# Refining a nanobody against THAP4

The target was the peroxynitrite isomerase THAP4, possibly a single domain of the protein. Its site combined beta strands with neighbouring loops and offered aromatic, aliphatic and charged side chains.

Target sequence: MEPLQMSPVVEPLSWMLGTWLSDPPGAGTFPTLQPFQYLEEAHISHVGQPMLNFSFNSFHPDTRKPMHRECGFIRLKPDSNKVAFVSAQNTGIVEVEEGEVNGQELCIASHSISRISFAKGPHVEQITRKFRLNSEGKLEQTVSMATTTQPMSQHLHVTYRKVTP

Starting nanobody: EVQLQASGGGLVQAGGSLRLSCAASGSIFDDYEMAWYRQSPGKERELVAKSFLGVSNYADSVKGRFTISNDAAKNTVDLQMNSLKPEDTAVYYCNALDMSGGRYRTPEDQVWGQGTQVTVSS

The predicted pose of the binder on its target:
Amino acid sequence: MEPLQMSPVVEPLSWMLGTWLSDPPGAGTFPTLQPFQYLEEAHISHVGQPMLNFSFNSFHPDTRKPMHRECGFIRLKPDSNKVAFVSAQNTGIVEVEEGEVNGQELCIASHSISRISFAKGPHVEQITRKFRLNSEGKLEQTVSMATTTQPMSQHLHVTYRKVTP
Amino acid sequence: EVQLQASGGGLVQAGGSLRLSCAASGSIFDDYEMAWYRQSPGKERELVAKSFLGVSNYADSVKGRFTISNDAAKNTVDLQMNSLKPEDTAVYYCNALDMSGGRYRTPEDQVWGQGTQVTVSS
């Protein structure tokens, strides 16, 4: 059987494809919050449509209890570097981020954020993300956020190693 | 809504022992990481010990001397402090961090107890 061919539309994002494991653990910070760590597995794949599928699954570093779950799609406007990132989170947040891919770097910022009616406050108002494939072949994700009570600041950073197929 | 009450602080001679207790107003152990922090004058608040789902971690400065433990029947998290040193003098705070959400964390995911003073005389 032939493998599914990747759509040419998303070729500029092909460097993101794979199964990725945090190494070392991801780091979290936020004003007046003690720093924390997390383990994360990222799965980024395609089925030949002009988009990538993703899931991010985090775990407590000591107990391995599942924590954050997030999945969705990454779309690229044909013949362009414009990217949309569509995500649903287990926290009840649904969001669209938009931005650009340049080389092996994707920078996106929230276009719209919605949440379930019983989500905890304070509410996340803005999210930005940067994905980058570094010179060692590791994927990096940096997330910044603003809430109703705090201005934008870097919140999360993780480096992943690729699982060898 | 979780509320925390810390107790057990006091004055003790170097080499002595104290046991701090943190009582919680509801069942916390499956979804909360429980911790003890301390703050000396002029310094940042620092983690002393934490516990989640039976796994405990300690600051290097207290390993072998301090033990964090949970008592599900009393719904408390205790800190047994042995071989106390003058450097352990601080206000001690208990903390509960809600682990049931995603990795987006804000200060509102945690609950602090009132501080209890520990003073270790030389």

Residues are numbered sequentially along each chain, not by an antibody scheme. All structures and binding effects here were predicted by computer, not measured. Each round began from the best design so far, called the working design.

## Round 1: Tyr104 to Phe

In the binder's CDR3 loop, Tyr104 lay against target Ile127, Val143 and Met145 and hydrogen-bonded to Arg129. The replacement was predicted to be roughly neutral and was not kept. Phe lost the hydrogen bond but retained the packing, suggesting that the hydroxyl added little.

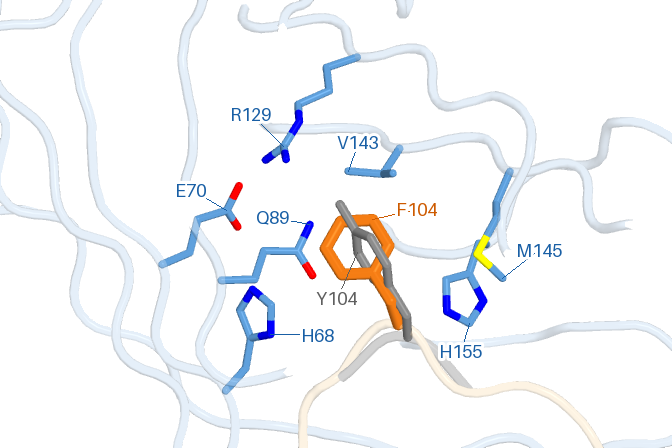
Tyr104 (gray) to Phe (orange), with target residues including His68, Arg129 and Met145 in blue. Here and below, any dashes link polar atoms that lie close in one sampled model; some don't hold up in repeat predictions, and the text doesn't count them.

## Round 2: Arg103 to Thr, Arg105 to Trp

In CDR3, Arg103 formed salt bridges with target Glu40 and Glu70, while Arg105 touched target Phe36. The pair was predicted to reduce affinity sharply and was dropped. No reliable binding arrangement emerged, so contacts could not explain the loss.

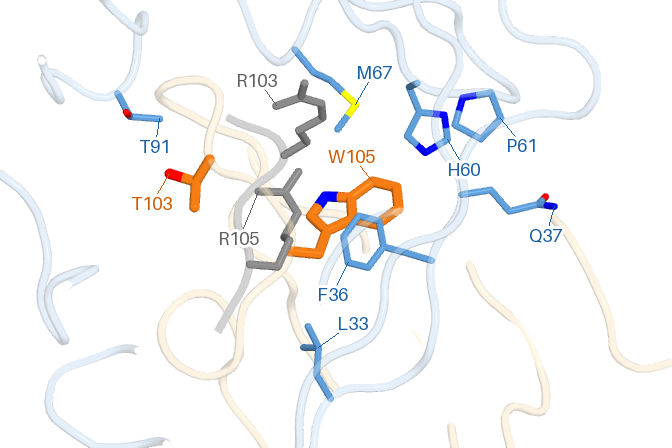
Arg103 to Thr and Arg105 to Trp, overlaid on the earlier pose, with target Leu33, Phe36 and Met67.

## Round 3: Phe52 to Leu, Asn57 to Lys

In CDR2, Phe52 rested on target His60, Thr63 and Lys65, and Asn57 grazed target Asp62. Modelling placed the variant about level with the working design, which stayed. Leu52 lost target Lys65, while Lys57 gained a salt bridge to target Asp62. These effects may have cancelled, or both been small.

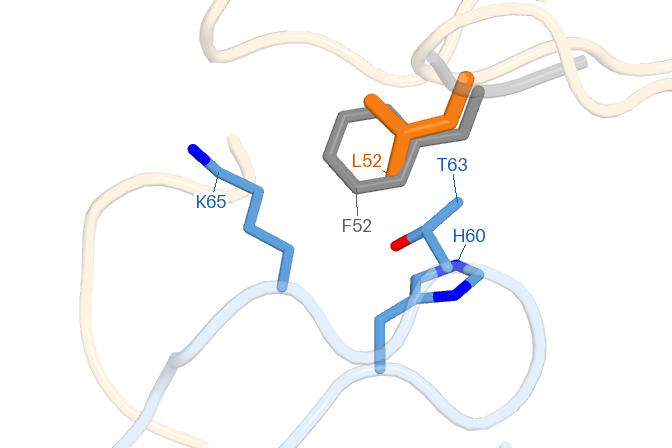
Phe52 to Leu, with target His60, Thr63 and Lys65.

## Round 4: Asn57 to Lys, Arg103 to Lys

Asn57 only brushed target Asp62, and Arg103, besides its salt bridges, sat near the positive target Arg129. The result was a better predicted binder and became the working design. Binder Lys57 and Lys50 both paired with target Asp62. Lys103 kept the bridge to target Glu40, lost Glu70 and no longer crowded Arg129. Better charge matching was a plausible cause, though neither replacement was tested alone.

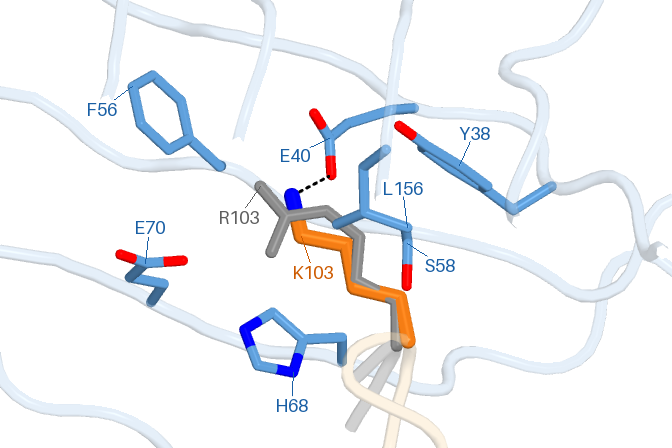
Arg103 to Lys, with target Tyr38, Glu40 and Glu70.

## Round 5: Lys103 to Gly, Tyr104 to Phe

Lys103 paired with target Glu40, and Tyr104 hydrogen-bonded to target Glu70 and Arg129. Computed affinity fell steeply, and both replacements were discarded. The binder shifted: Gly103 made almost no contact, Phe104 moved to target Phe36 and Tyr38, and binder Arg105 swung toward the glutamates. Losing both polar anchors may have unsettled the loop.

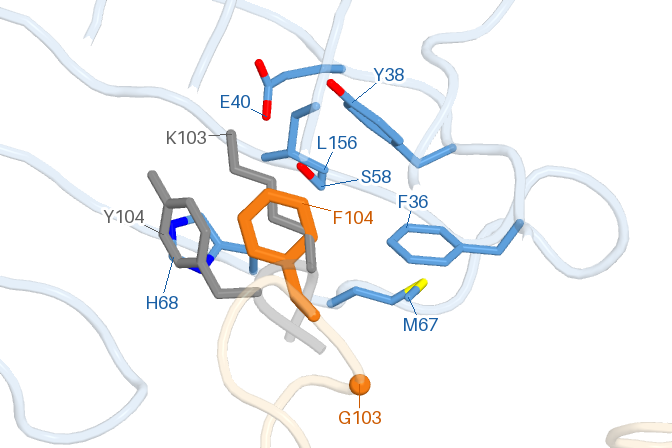
Lys103 to Gly and Tyr104 to Phe, with target Phe36, Tyr38 and Glu40.

## Round 6: Tyr104 to Phe, Arg105 to Pro

Tyr104 held those same hydrogen bonds, while Arg105 touched target Phe36 and made a backbone hydrogen bond to His155. The prediction put this variant above the working design, and it was adopted. Phe104 settled among target Phe36, Tyr38, Met67, His68 and Leu156, and Pro105 met target Leu33 and Phe36. Because Phe104 alone had been neutral earlier, proline's restricted backbone may have helped seat the ring on this largely hydrophobic patch.

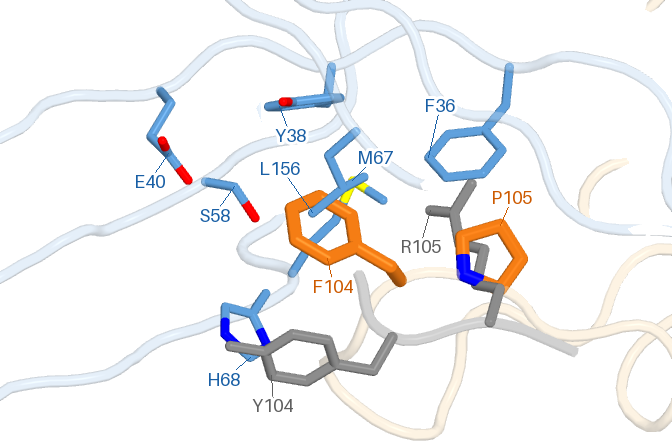
Tyr104 to Phe and Arg105 to Pro, the old binder overlaid on the new pose, with target Phe36, Tyr38 and Met67.

## Round 7: Met99 to Val, Glu108 to Asp

In CDR3, Met99 leaned on target Met67, and Glu108 on target Pro122. The variant was predicted to bind far worse and was set aside. Val99 had no stable contact, and Asp108 only skimmed the target. Both side chains were probably too short, though their shares of the loss were unresolved.

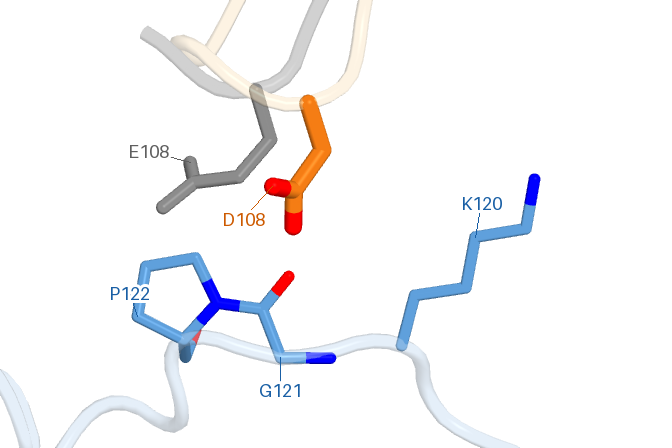
Glu108 to Asp, with target Lys120, Gly121 and Pro122.

## Round 8: Phe52 to Thr, Pro105 to Ser

Phe52 covered target His60, Thr63 and Lys65, and Pro105 covered target Leu33 and Phe36. The replacements greatly reduced modelled affinity and were rejected. No dependable pose was found, so lost packing from these small polar side chains was only a guess at the cause.

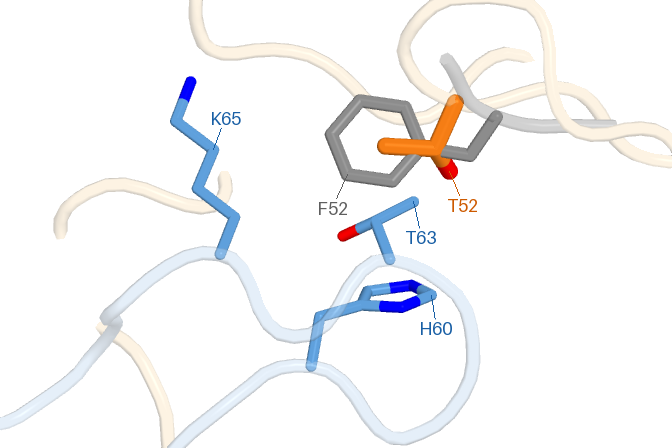
Phe52 to Thr, with target His60, Thr63 and Lys65.

## Round 9: Lys103 to Trp, Thr106 to Met

Lys103 now rested only on target Thr91, and CDR3's Thr106 grazed target Leu33. Predicted binding came out about even, so the working design stood. Trp103 reached target Asn90 and Thr91, and Met106 reached target Phe30 and Met145. Binder Pro105 lost target Leu33, perhaps offsetting the added packing.

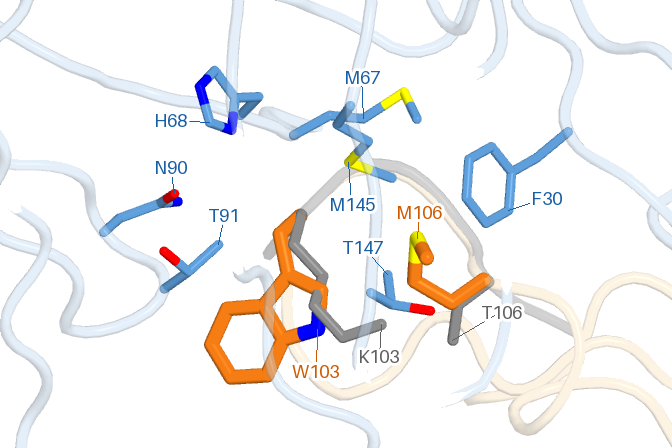
Lys103 to Trp and Thr106 to Met, with target Phe30, Asn90, Thr91 and Met145.

## Round 10: Phe52 to Trp, Leu53 to Gly

Both CDR2 residues touched target Thr63 and Lys65, with Phe52 also on target His60. This gave a worse predicted binder, which was not kept. Trp52 preserved its position's contacts, but Gly53 hardly reached the target. The missing leucine was a plausible cause, although tryptophan's bulk could also have mattered.

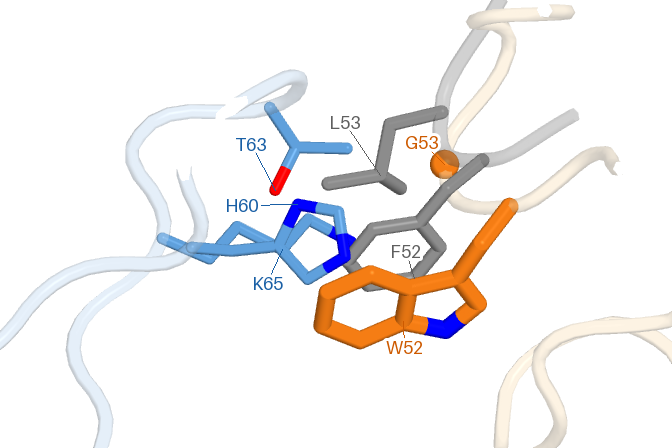
Phe52 to Trp and Leu53 to Gly, with target His60, Thr63 and Lys65.

## Round 11: Ser100 to Val

Ser100, in CDR3, made only glancing contact with target Lys65. Valine lowered the expected affinity and was dropped. It found no steady partner, and binder Pro107 lost target Leu33. The branched side chain may have altered the loop's shape.

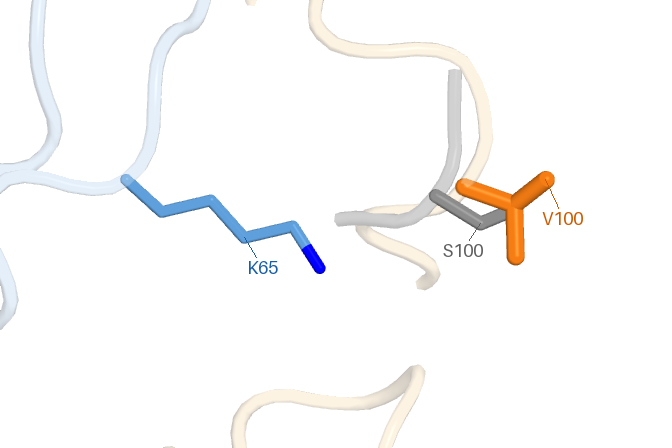
Ser100 to Val, with target Lys65.

## Round 12: Leu53 to Arg, Pro105 to Val

Leu53 lay against target Thr63 and Lys65, and Pro105 against target Leu33 and Phe36. Modelling placed the pair far below the working design, which was retained. Both positions kept those contacts, but Arg53 brought positive charge beside target Lys65, and binder Phe104 lost target Phe36 and Tyr38. Repulsion, a reshaped loop or both could have been responsible.

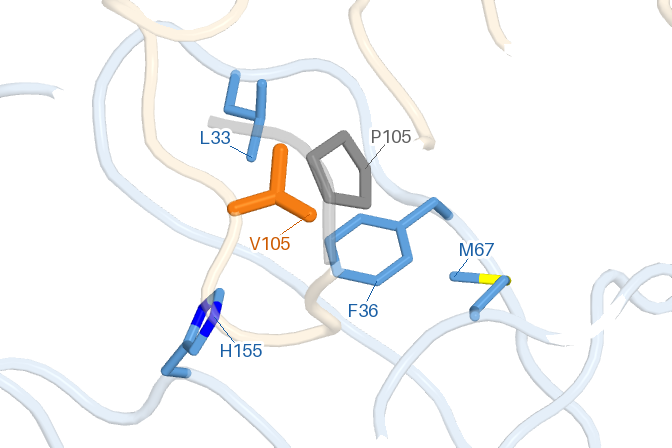
Pro105 to Val, with target Leu33, Phe36 and His155.

## Round 13: Lys103 to Gly

Lys103 still touched only target Thr91. Glycine gave a better predicted binder and was carried forward. Its backbone hydrogen-bonded to the backbone of target Met67, perhaps helped by glycine's conformational freedom. Unlike in round 5, Pro105 was present and the lysine had no salt bridge to lose, which may explain the opposite result.

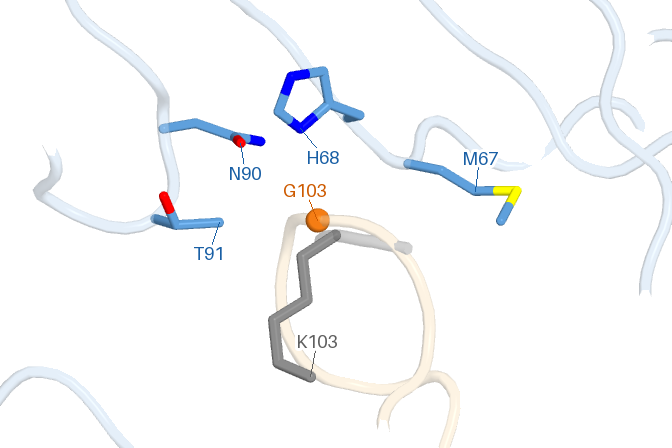
Lys103 to Gly, with target Met67, Asn90 and Thr91.

## Round 14: Phe52 to Pro, Gly103 to Ala

Phe52 sat on target His60, Thr63 and Lys65, and Gly103 bonded to target Met67. The pair was predicted to weaken affinity greatly and was discarded. The binder shifted, Pro52 held no lasting contact, and Ala103 lacked the backbone bond. Either replacement could have driven the loss.

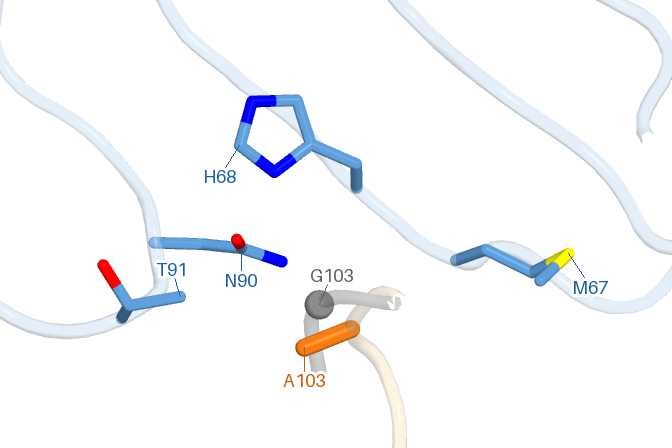
Gly103 to Ala, with target Met67, His68, Asn90 and Thr91.

## Round 15: Met99 to Leu, Pro105 to Arg

Both binder residues touched target Met67, with Pro105 also on target Leu33 and Phe36. Computed binding fell far below that of the working design, which remained. Leu99 made only faint contact, Arg105 paired with target Glu70 but approached Arg129, and binder Gly103 lost its backbone bond. The new salt bridge apparently could not compensate for a rearranged loop.

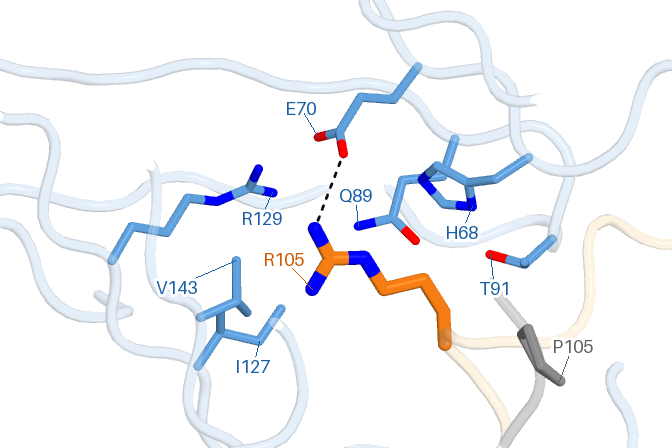
Pro105 to Arg, the old binder overlaid on the new pose, with target His68, Glu70 and Arg129.

## The final design

The best design combined Asn57 to Lys, Arg103 to Gly, Tyr104 to Phe and Arg105 to Pro. It was predicted to bind far better than the start, with a confidently modelled interface.

Final nanobody: EVQLQASGGGLVQAGGSLRLSCAASGSIFDDYEMAWYRQSPGKERELVAKSFLGVSKYADSVKGRFTISNDAAKNTVDLQMNSLKPEDTAVYYCNALDMSGGGFPTPEDQVWGQGTQVTVSS

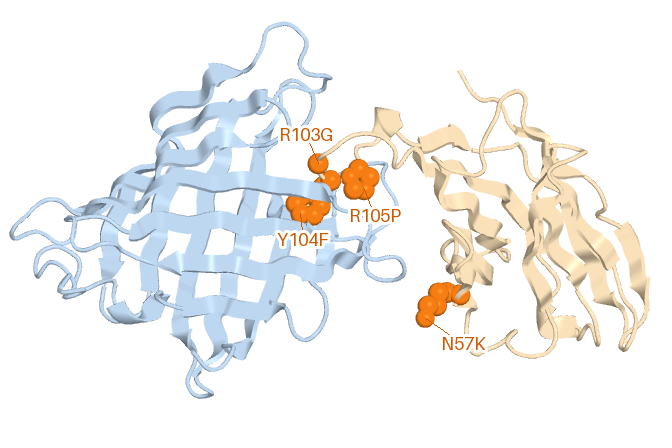
The final complex, with the target pale blue, the binder pale orange and side chains differing from the start as orange spheres.

## What this target wants from a binder

The predictions favored Gly103, Phe104 and Pro105 together in CDR3: a backbone bond to target Met67, an aromatic ring against target Phe36 and Tyr38, and a rigid nonpolar residue beside target Leu33. Glycine helped only once the other two were in place.

In CDR2, they favored hydrophobic side chains at 52 and 53 against the target loop from His60 to Lys65, with lysines at 50 and 57 near target Asp62. They also favored keeping the small Ser100 and the long Met99 and Glu108 in CDR3.

Variants that removed Pro105, shortened residues 99 and 108, put Thr or Pro at 52, or placed positive charge beside target Lys65 were all predicted to bind far worse. Each carried two replacements, so these warnings are less certain for any single residue.